# Substitutions in a minibinder against a Tenacibaculum DUF6438 protein

Target, a DUF6438 domain-containing protein from Tenacibaculum: MKHIVLVLIAIALTSCSSSKNIKEDALLYFGKTQCLGKCPVFDMYLFEDGKVLYEGFKNVTLLGKHESKITTEEIKDIKQRLEKIDFSAKEKLTRDIPNTVLKFKGKKLIAQNNEEIKDLLILLEKIKL

Starting minibinder, 63 residues: GPSPEERARRRRESIRRLRALLRRYRDDPDARDIILAFLDGGASVEDIEIILRRNPGRFAPAQ

Predicted complex (target, then binder):
């Protein structure tokens, strides 16, 4: 009876996370999602070793999948900035301007006009691909 | 402007469409959070349906 319960729990947990891939090991997810306007849509994954994976979908200068790398010092700077962000902030999204999604250490922030993250976004947007 | 009866009918249709939209994306917490944030910001359900469907697969519908 205890083994059946443990197996059922394990199966349920595995089912909830069945779509595992390398992107789940990222230090940071940075993306923009669709709006009703002419908004850029892309995914960017940043890893502890400085690897950057990018996929541009729409209204971006660089379409498709691309990889690059940033320095250990750049990763350290980004990580220190991320540790200071209030991920509990909630923002409304107006339909016609770009939005941003950040994911870090299992926390998620959805934002449009967040002054706290503005400098971090500038840094991330300058990453060469 | 539209009559009270037409406003009520549009509201019922919007609620029905919102329920269907949330059900379709129930397994994607990002989609759900984006839907709710747009609603809170004043977007119509129709706008949000367009937003989610025009995108090249950024959000996954439920199996």
């Amino acid at each position: 009876m205890k083994h059946i319960v443990l197996v059922l729990i394990a199966i349920a947990l595995t089912s909830c996370s069945s779509s595992k891939n390398i992107k789940e090991d990222a230090l940071l997810y940075f993306g923009k999602t669709q709006c009703l306007g002419k908004c850029p849509v892309f995914d960017m994954y940043l890893f502890e070793d400085g690897k950057v994976l990018y996929e541009g979908f729409k209204n971006v200068t660089l379409l498709g999948k691309h990889e690059s790398k940033i320095t250990t010092e750049e990763i350290k700077d980004i990580k220190q900035r991320l540790e200071k962000i209030d991920f509990s902030a909630k923002e409304k999204l107006t339909r016609d301007i770009p939005n941003t999604v950040l994911k870090f250490k299992g926390k998620k922030l959805i934002a449009q006009n967040n002054e706290e993250i503005k400098d971090l976004l500038i840094l991330l947007e300058k990453i060469k691909l | 402007g539209p009559s009270p009866e037409e406003r009520a009918r549009r509201r019922r249709e919007s609620i029905r469409r919102l329920r269907a939209l949330l059900r379709r994306y129930r397994d994607d917490p990002d989609a759900r959070d984006i839907i709710l944030a747009f609603l809170d910001g004043g977007a119509s359900v129709e706008d949000i349906e367009i937003i989610l469907r025009r995108n090249p697969g950024r959000f996954a519908p439920a199996q």

The site spans several target strands and the loops beside them. Binder helix 2 runs from target K103, K108 and I110 to the target loop K92–R95. Helix 3 lies against the target loop T33–L36, and the binder loop that follows reaches the strands bearing target Y29 and D43.

All structures and binding outcomes here are predictions, with no measured affinities behind them. Each variant is made from the best design so far, the parent, and compared with it.

## Helix 3 and the following loop

R54→Y, at the end of helix 3, ranks better and is carried forward. The arginine only grazes target Q34 and K58, and the tyrosine has no steady partner. Nearby, binder N55 trades packing on target Q34 for a hydrogen bond to target K58, and binder L52 and F59 settle against target Q34, while binder D47 leaves target L36. The benefit may be indirect, perhaps from removing a positive charge near a lysine.

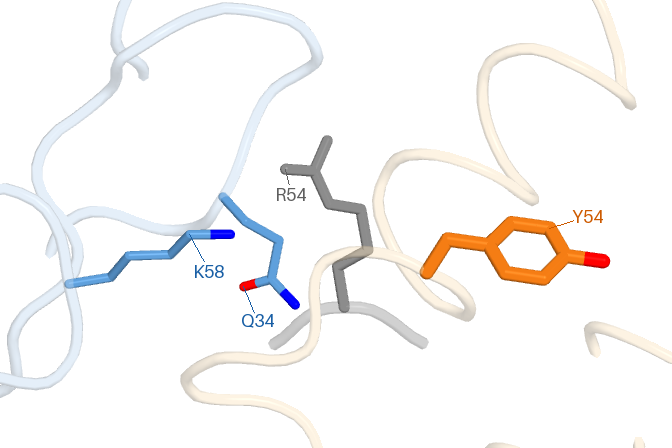
R54→Y, with the old side chain in gray, the new one in orange, and target Q34 and K58 in blue. Only one of the repeated predictions is pictured each time, with dashes for its possible hydrogen bonds; the discussion ignores those that don't recur across predictions.

With R58→Q in the binder loop, predicted affinity increases, and this variant becomes the parent. Arginine forms a salt bridge with target D43 and a hydrogen bond to target Y29, but sits near the like charge of target K103. Glutamine hydrogen-bonds to target D43 and the backbone of target K32 and F42, while resting against target T33 and F57. A neutral amide, able to donate and accept hydrogen bonds, seems to suit this polar spot without the repulsion.

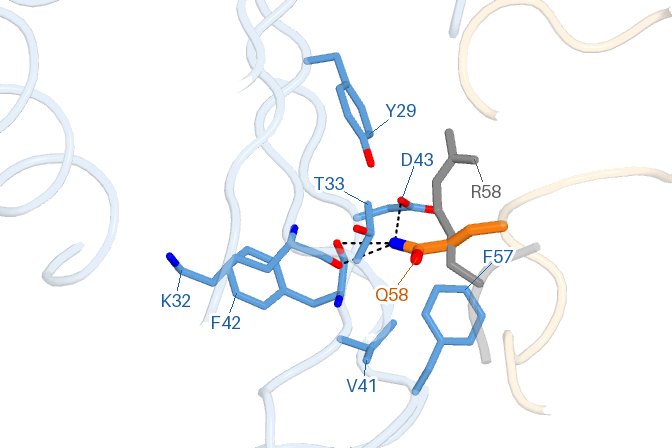
R58→Q among target Y29, K32, T33, F42, D43 and F57.

I50→V, in helix 3, ranks about the same, so the parent stays. Valine is a carbon shorter but still meets target L36, suggesting that the extra carbon adds little.

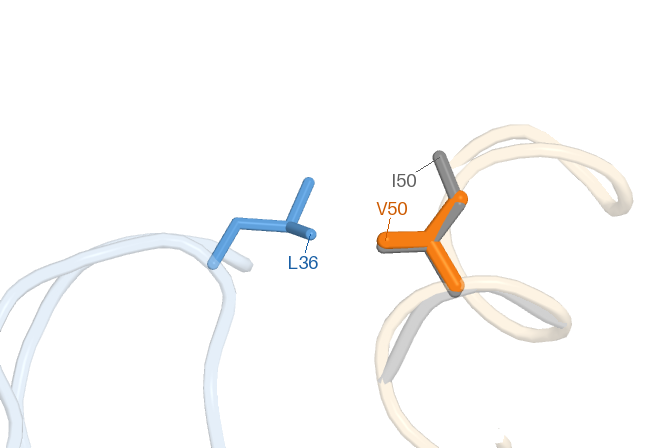
I50→V beside target L36.

## The ends of the helix 2 contact

D30→Q is expected to hurt. The aspartate forms salt bridges with target K103 and K108, whereas glutamine offers only a hydrogen bond to K103. Binder D33 also stops packing against target K108. These lysines appear to favor a negative charge over a neutral polar group.

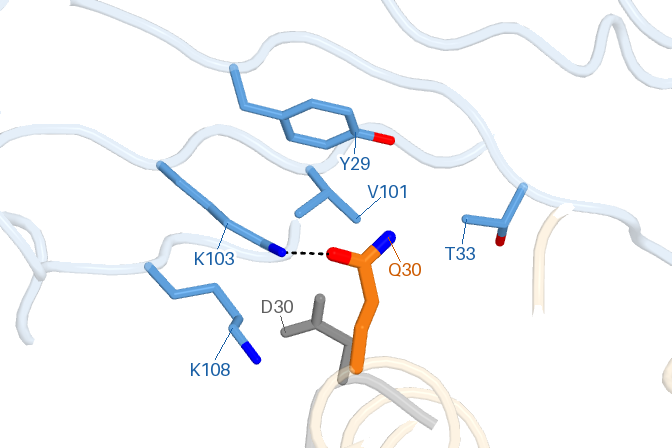
D30→Q with target K103 and K108 and nearby Y29, T33 and V101.

G41→D, at the other end of the helix, ranks far worse. The glycine lightly brushes target K92 and L93, and with aspartate the binder cannot be placed reliably on the target. There may be too little room for a side chain, though the uncertain pose cannot confirm this.

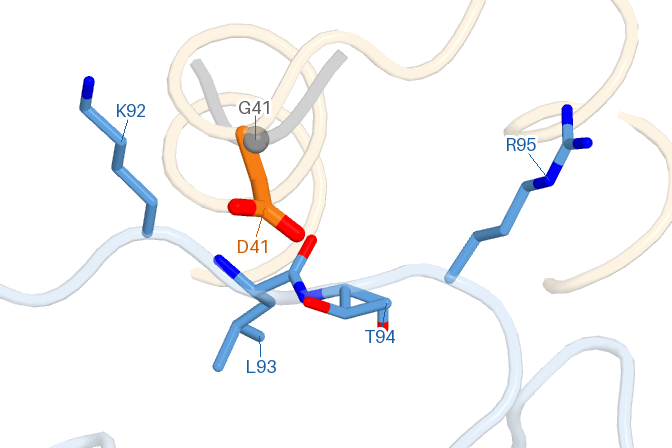
G41→D laid onto the parent's pose, beside target K92, L93, T94 and R95.

## The binder loop against the strands

Computed binding goes down with N55→F. The asparagine only skims target Q34, while the ring lies against target Q34 and V41. Although binder D47 gains packing on target R95, the ring's neighbors lose out: Y54 gives up a backbone hydrogen bond to target K58, P56 leaves target V41, and Q58 leaves target T33. The added bulk probably disturbs the seating of the loop.

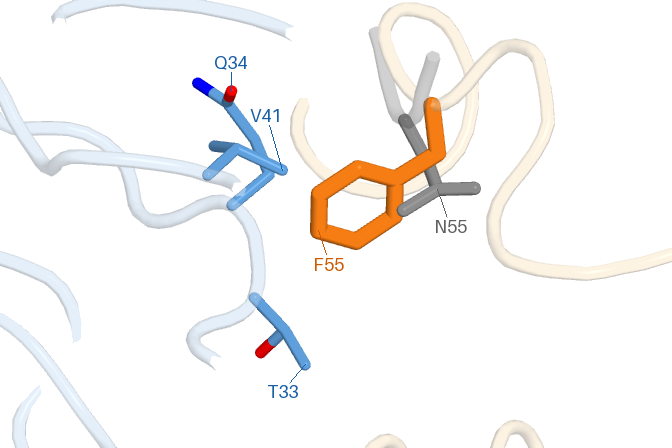
N55→F near target T33, Q34 and V41.

Q58→Y is expected to give a much weaker binder. Tyrosine finds contacts of its own, packing against target Y29 and Y45, hydrogen-bonding to target K103 and making a backbone hydrogen bond with target D43. However, glutamine's bonds to the backbone of target K32 and F42 are gone, and the new contacts apparently cannot replace them.

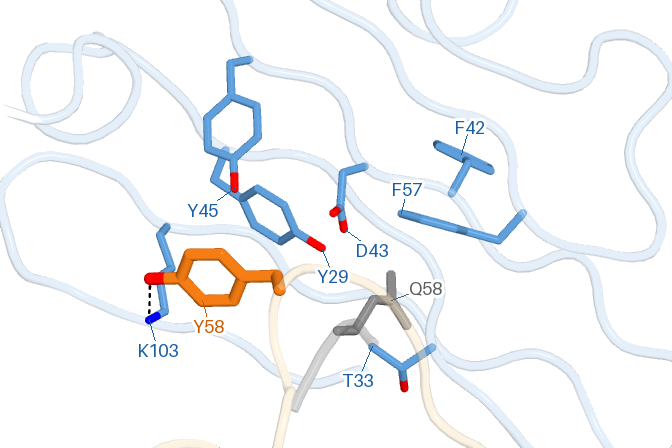
Q58→Y among target Y29, F42, D43, Y45, F57 and K103.

## The helices against the target loops

A37→I, in helix 2, sharply decreases predicted affinity. Alanine sits close enough to target L93 for their backbones to hydrogen-bond. Isoleucine touches target K92, L93 and I110 but lacks that bond, likely because its branched side chain holds the main chains apart.

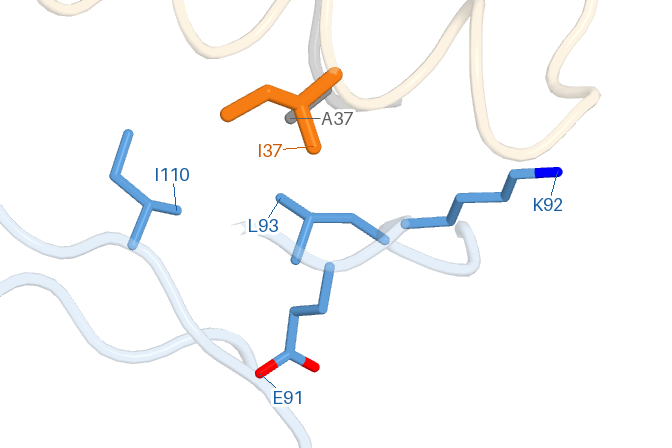
A37→I with target E91, K92, L93 and I110.

I50→S leaves computed binding essentially unchanged and is not kept. Serine hardly reaches target L36, on which isoleucine rests, and binder Q58 loses its packing on target T33. Together with the valine variant, this suggests that hydrophobic contact from position 50 contributes little.

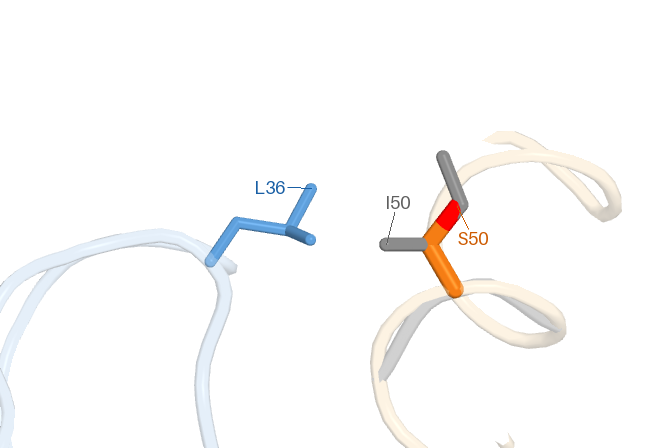
I50→S next to target L36.

## Around target T33 and Q34

F59→A, in the binder loop, ranks far worse. Phenylalanine lies against target T33, while alanine holds no lasting contact and the binder shifts. Binder Y54 loses its backbone hydrogen bond to target K58, and binder Q58 loses its bond to the target K32 backbone and its packing on T33. The ring seems to brace the surrounding loop.

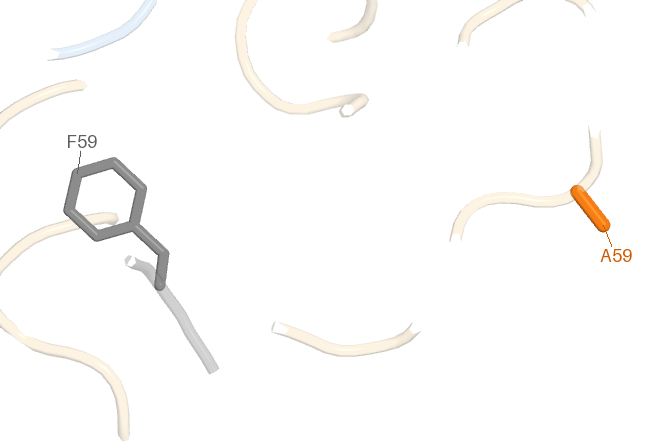
F59→A, with the parent laid onto the new pose and no target residue close enough to draw.

Y54→T is expected to hurt considerably. Threonine gains packing on target Q34, but the backbone hydrogen bond to target K58 disappears and binder P56 comes off target V41. A β-branched residue may distort the end of helix 3, which would explain how a side-chain change costs a backbone bond.

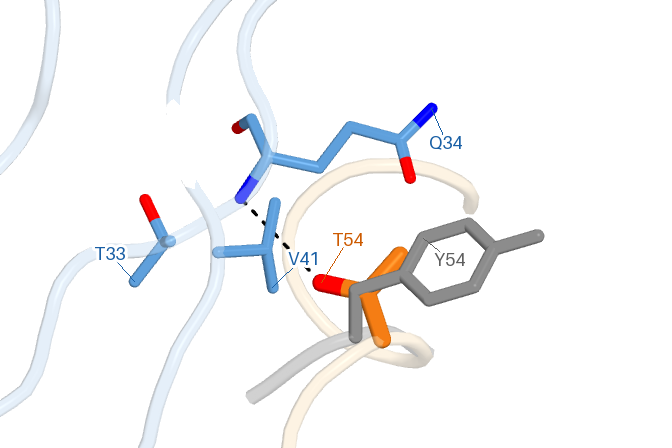
Y54→T, with the parent laid onto the new pose, near target T33, Q34 and V41.

F38→W, in helix 2, decreases predicted affinity. Phenylalanine lies along target L93, T94 and R95, whereas tryptophan keeps only L93, and binder D33 loses packing on target K108. New contacts from binder I34, D47 and P56 do not make up the difference. The larger ring probably fits this target loop less closely.

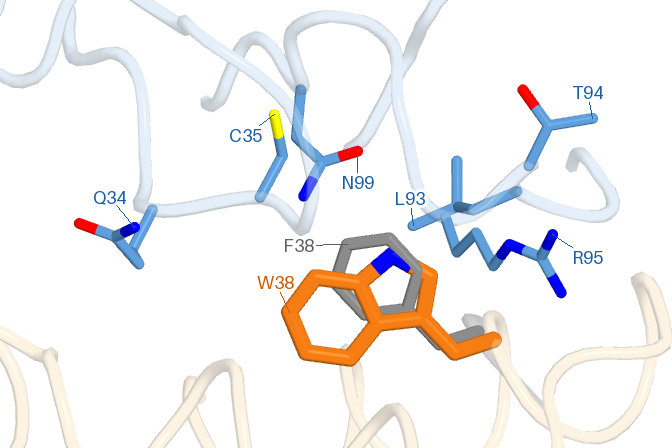
F38→W among target Q34, C35, L93, T94, R95 and N99.

With Q58→L, computed binding goes down steeply. Leucine touches only target Y29 and has no side-chain group to replace the hydrogen bonds to target K32, F42 and D43. Since it is close to glutamine in size, and arginine and tyrosine also rank lower, the placement of the amide looks decisive.

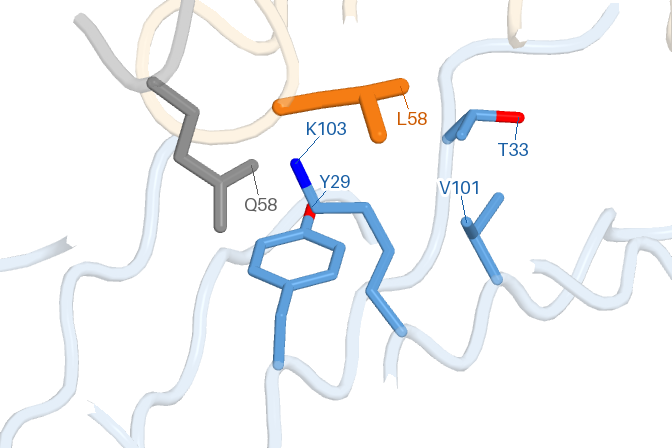
Q58→L, with the parent laid onto the new pose, near target Y29, T33, V101 and K103.

## Along helix 2

The I34→W variant is expected to be a far weaker binder. Isoleucine makes a hydrophobic contact with target I110. Tryptophan instead packs against target T33 and hydrogen-bonds to it. The indole may be too large for the space beside target I110, and its new partner appears to be a poor exchange.

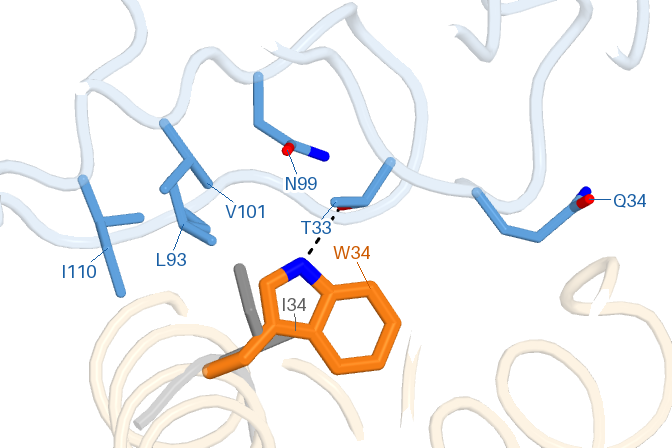
I34→W with target T33, Q34, L93, N99, V101 and I110.

D40→E ranks better and joins R54→Y + R58→Q in the parent. Both acids lie against target K92, so the contacts do not explain the gain. Glutamate's longer reach and greater helix propensity are possible reasons.

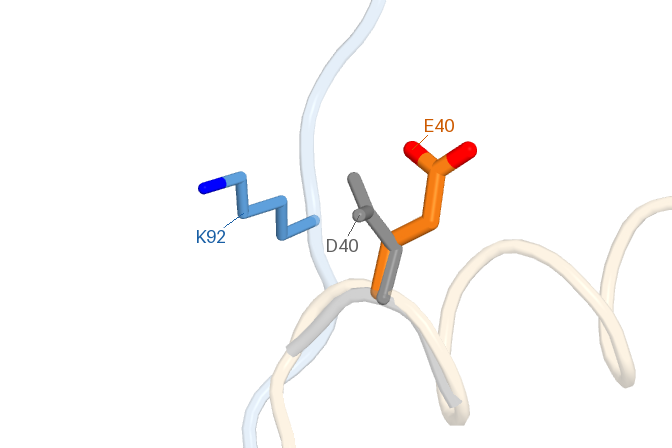
D40→E beside target K92.

For D33→N, predicted affinity decreases greatly. The aspartate packs against target K108 and forms a salt bridge with it, while the asparagine variant has no dependable binding pose. The side chains are nearly identical in shape, which points to the lost charge as the likely cause.

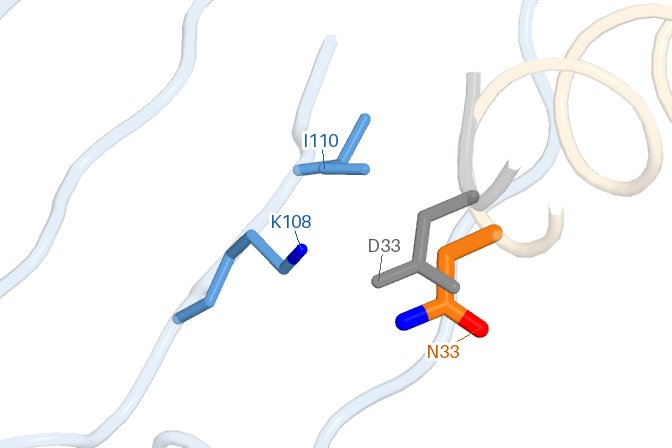
D33→N laid onto the parent's pose, near target K108 and I110.

## The junction of helix 3 and the loop

N55→Q ranks worse. Asparagine packs against target Q34 in this parent, and so does glutamine, leaving no clear explanation in the contacts. As phenylalanine also ranks lower here, the loop may prefer a compact residue.

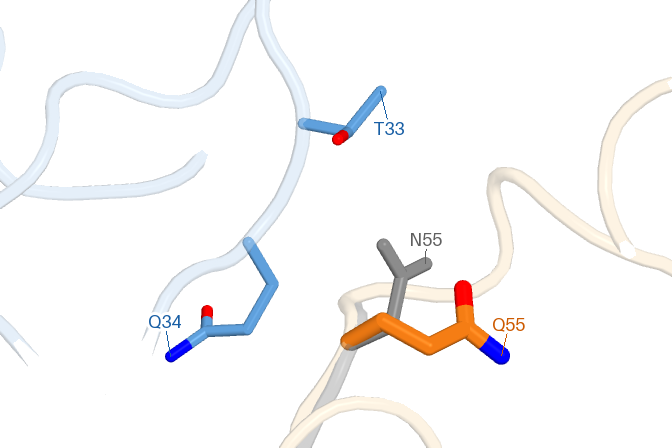
N55→Q beside target T33 and Q34.

Y54→R, restoring the starting residue, leaves predicted affinity about level, and the parent keeps tyrosine. Arginine now preserves the backbone hydrogen bond to target K58 and also leans on target Q34. Tyrosine's earlier advantage thus seems to depend on context, perhaps fading once binder Q58 seats the loop.

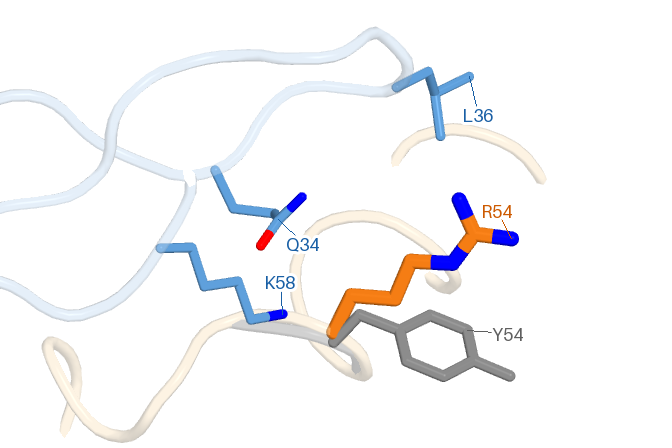
Y54→R with target Q34, L36 and K58.

## The whole interface

The best design carries D40→E + R54→Y + R58→Q. It ranks far better than the start, and its interface is predicted with confidence.

Final sequence: GPSPEERARRRRESIRRLRALLRRYRDDPDARDIILAFLEGGASVEDIEIILRYNPGQFAPAQ

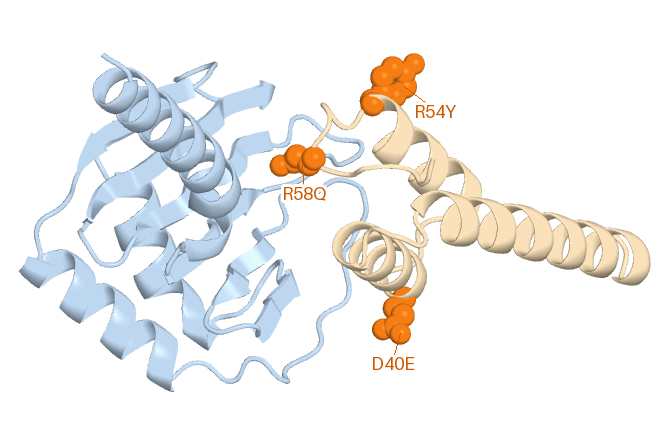
The final complex, with the target in pale blue, the binder in pale orange and the side chains that differ from the start as orange spheres.

On binder helix 2, the predictions favor negative charges at 30 and 33, facing target K103 and K108, and glutamate over aspartate at 40, beside target K92. The remaining contacts appear to need closely matched sizes: isoleucine at 34 against target I110, alanine at 37 to allow the backbone bond to target L93, phenylalanine at 38 along target L93–R95, and glycine at 41.

In the binder loop, they favor glutamine at 58 for hydrogen bonds to the target's backbone and D43, supported by phenylalanine at 59 and a compact asparagine at 55. Helix 3 allows more choice: position 50 accepts valine or serine, and in the final setting position 54 accepts tyrosine or arginine, though threonine ranks far worse than tyrosine.

The predictions argue against neutralizing the acids at 30 and 33, enlarging the residues at 34, 37, 38, 41 or 55, replacing the amide at 58, or removing the ring at 59. Extra packing is not expected to help this binder when it costs hydrogen bonds involving the backbone.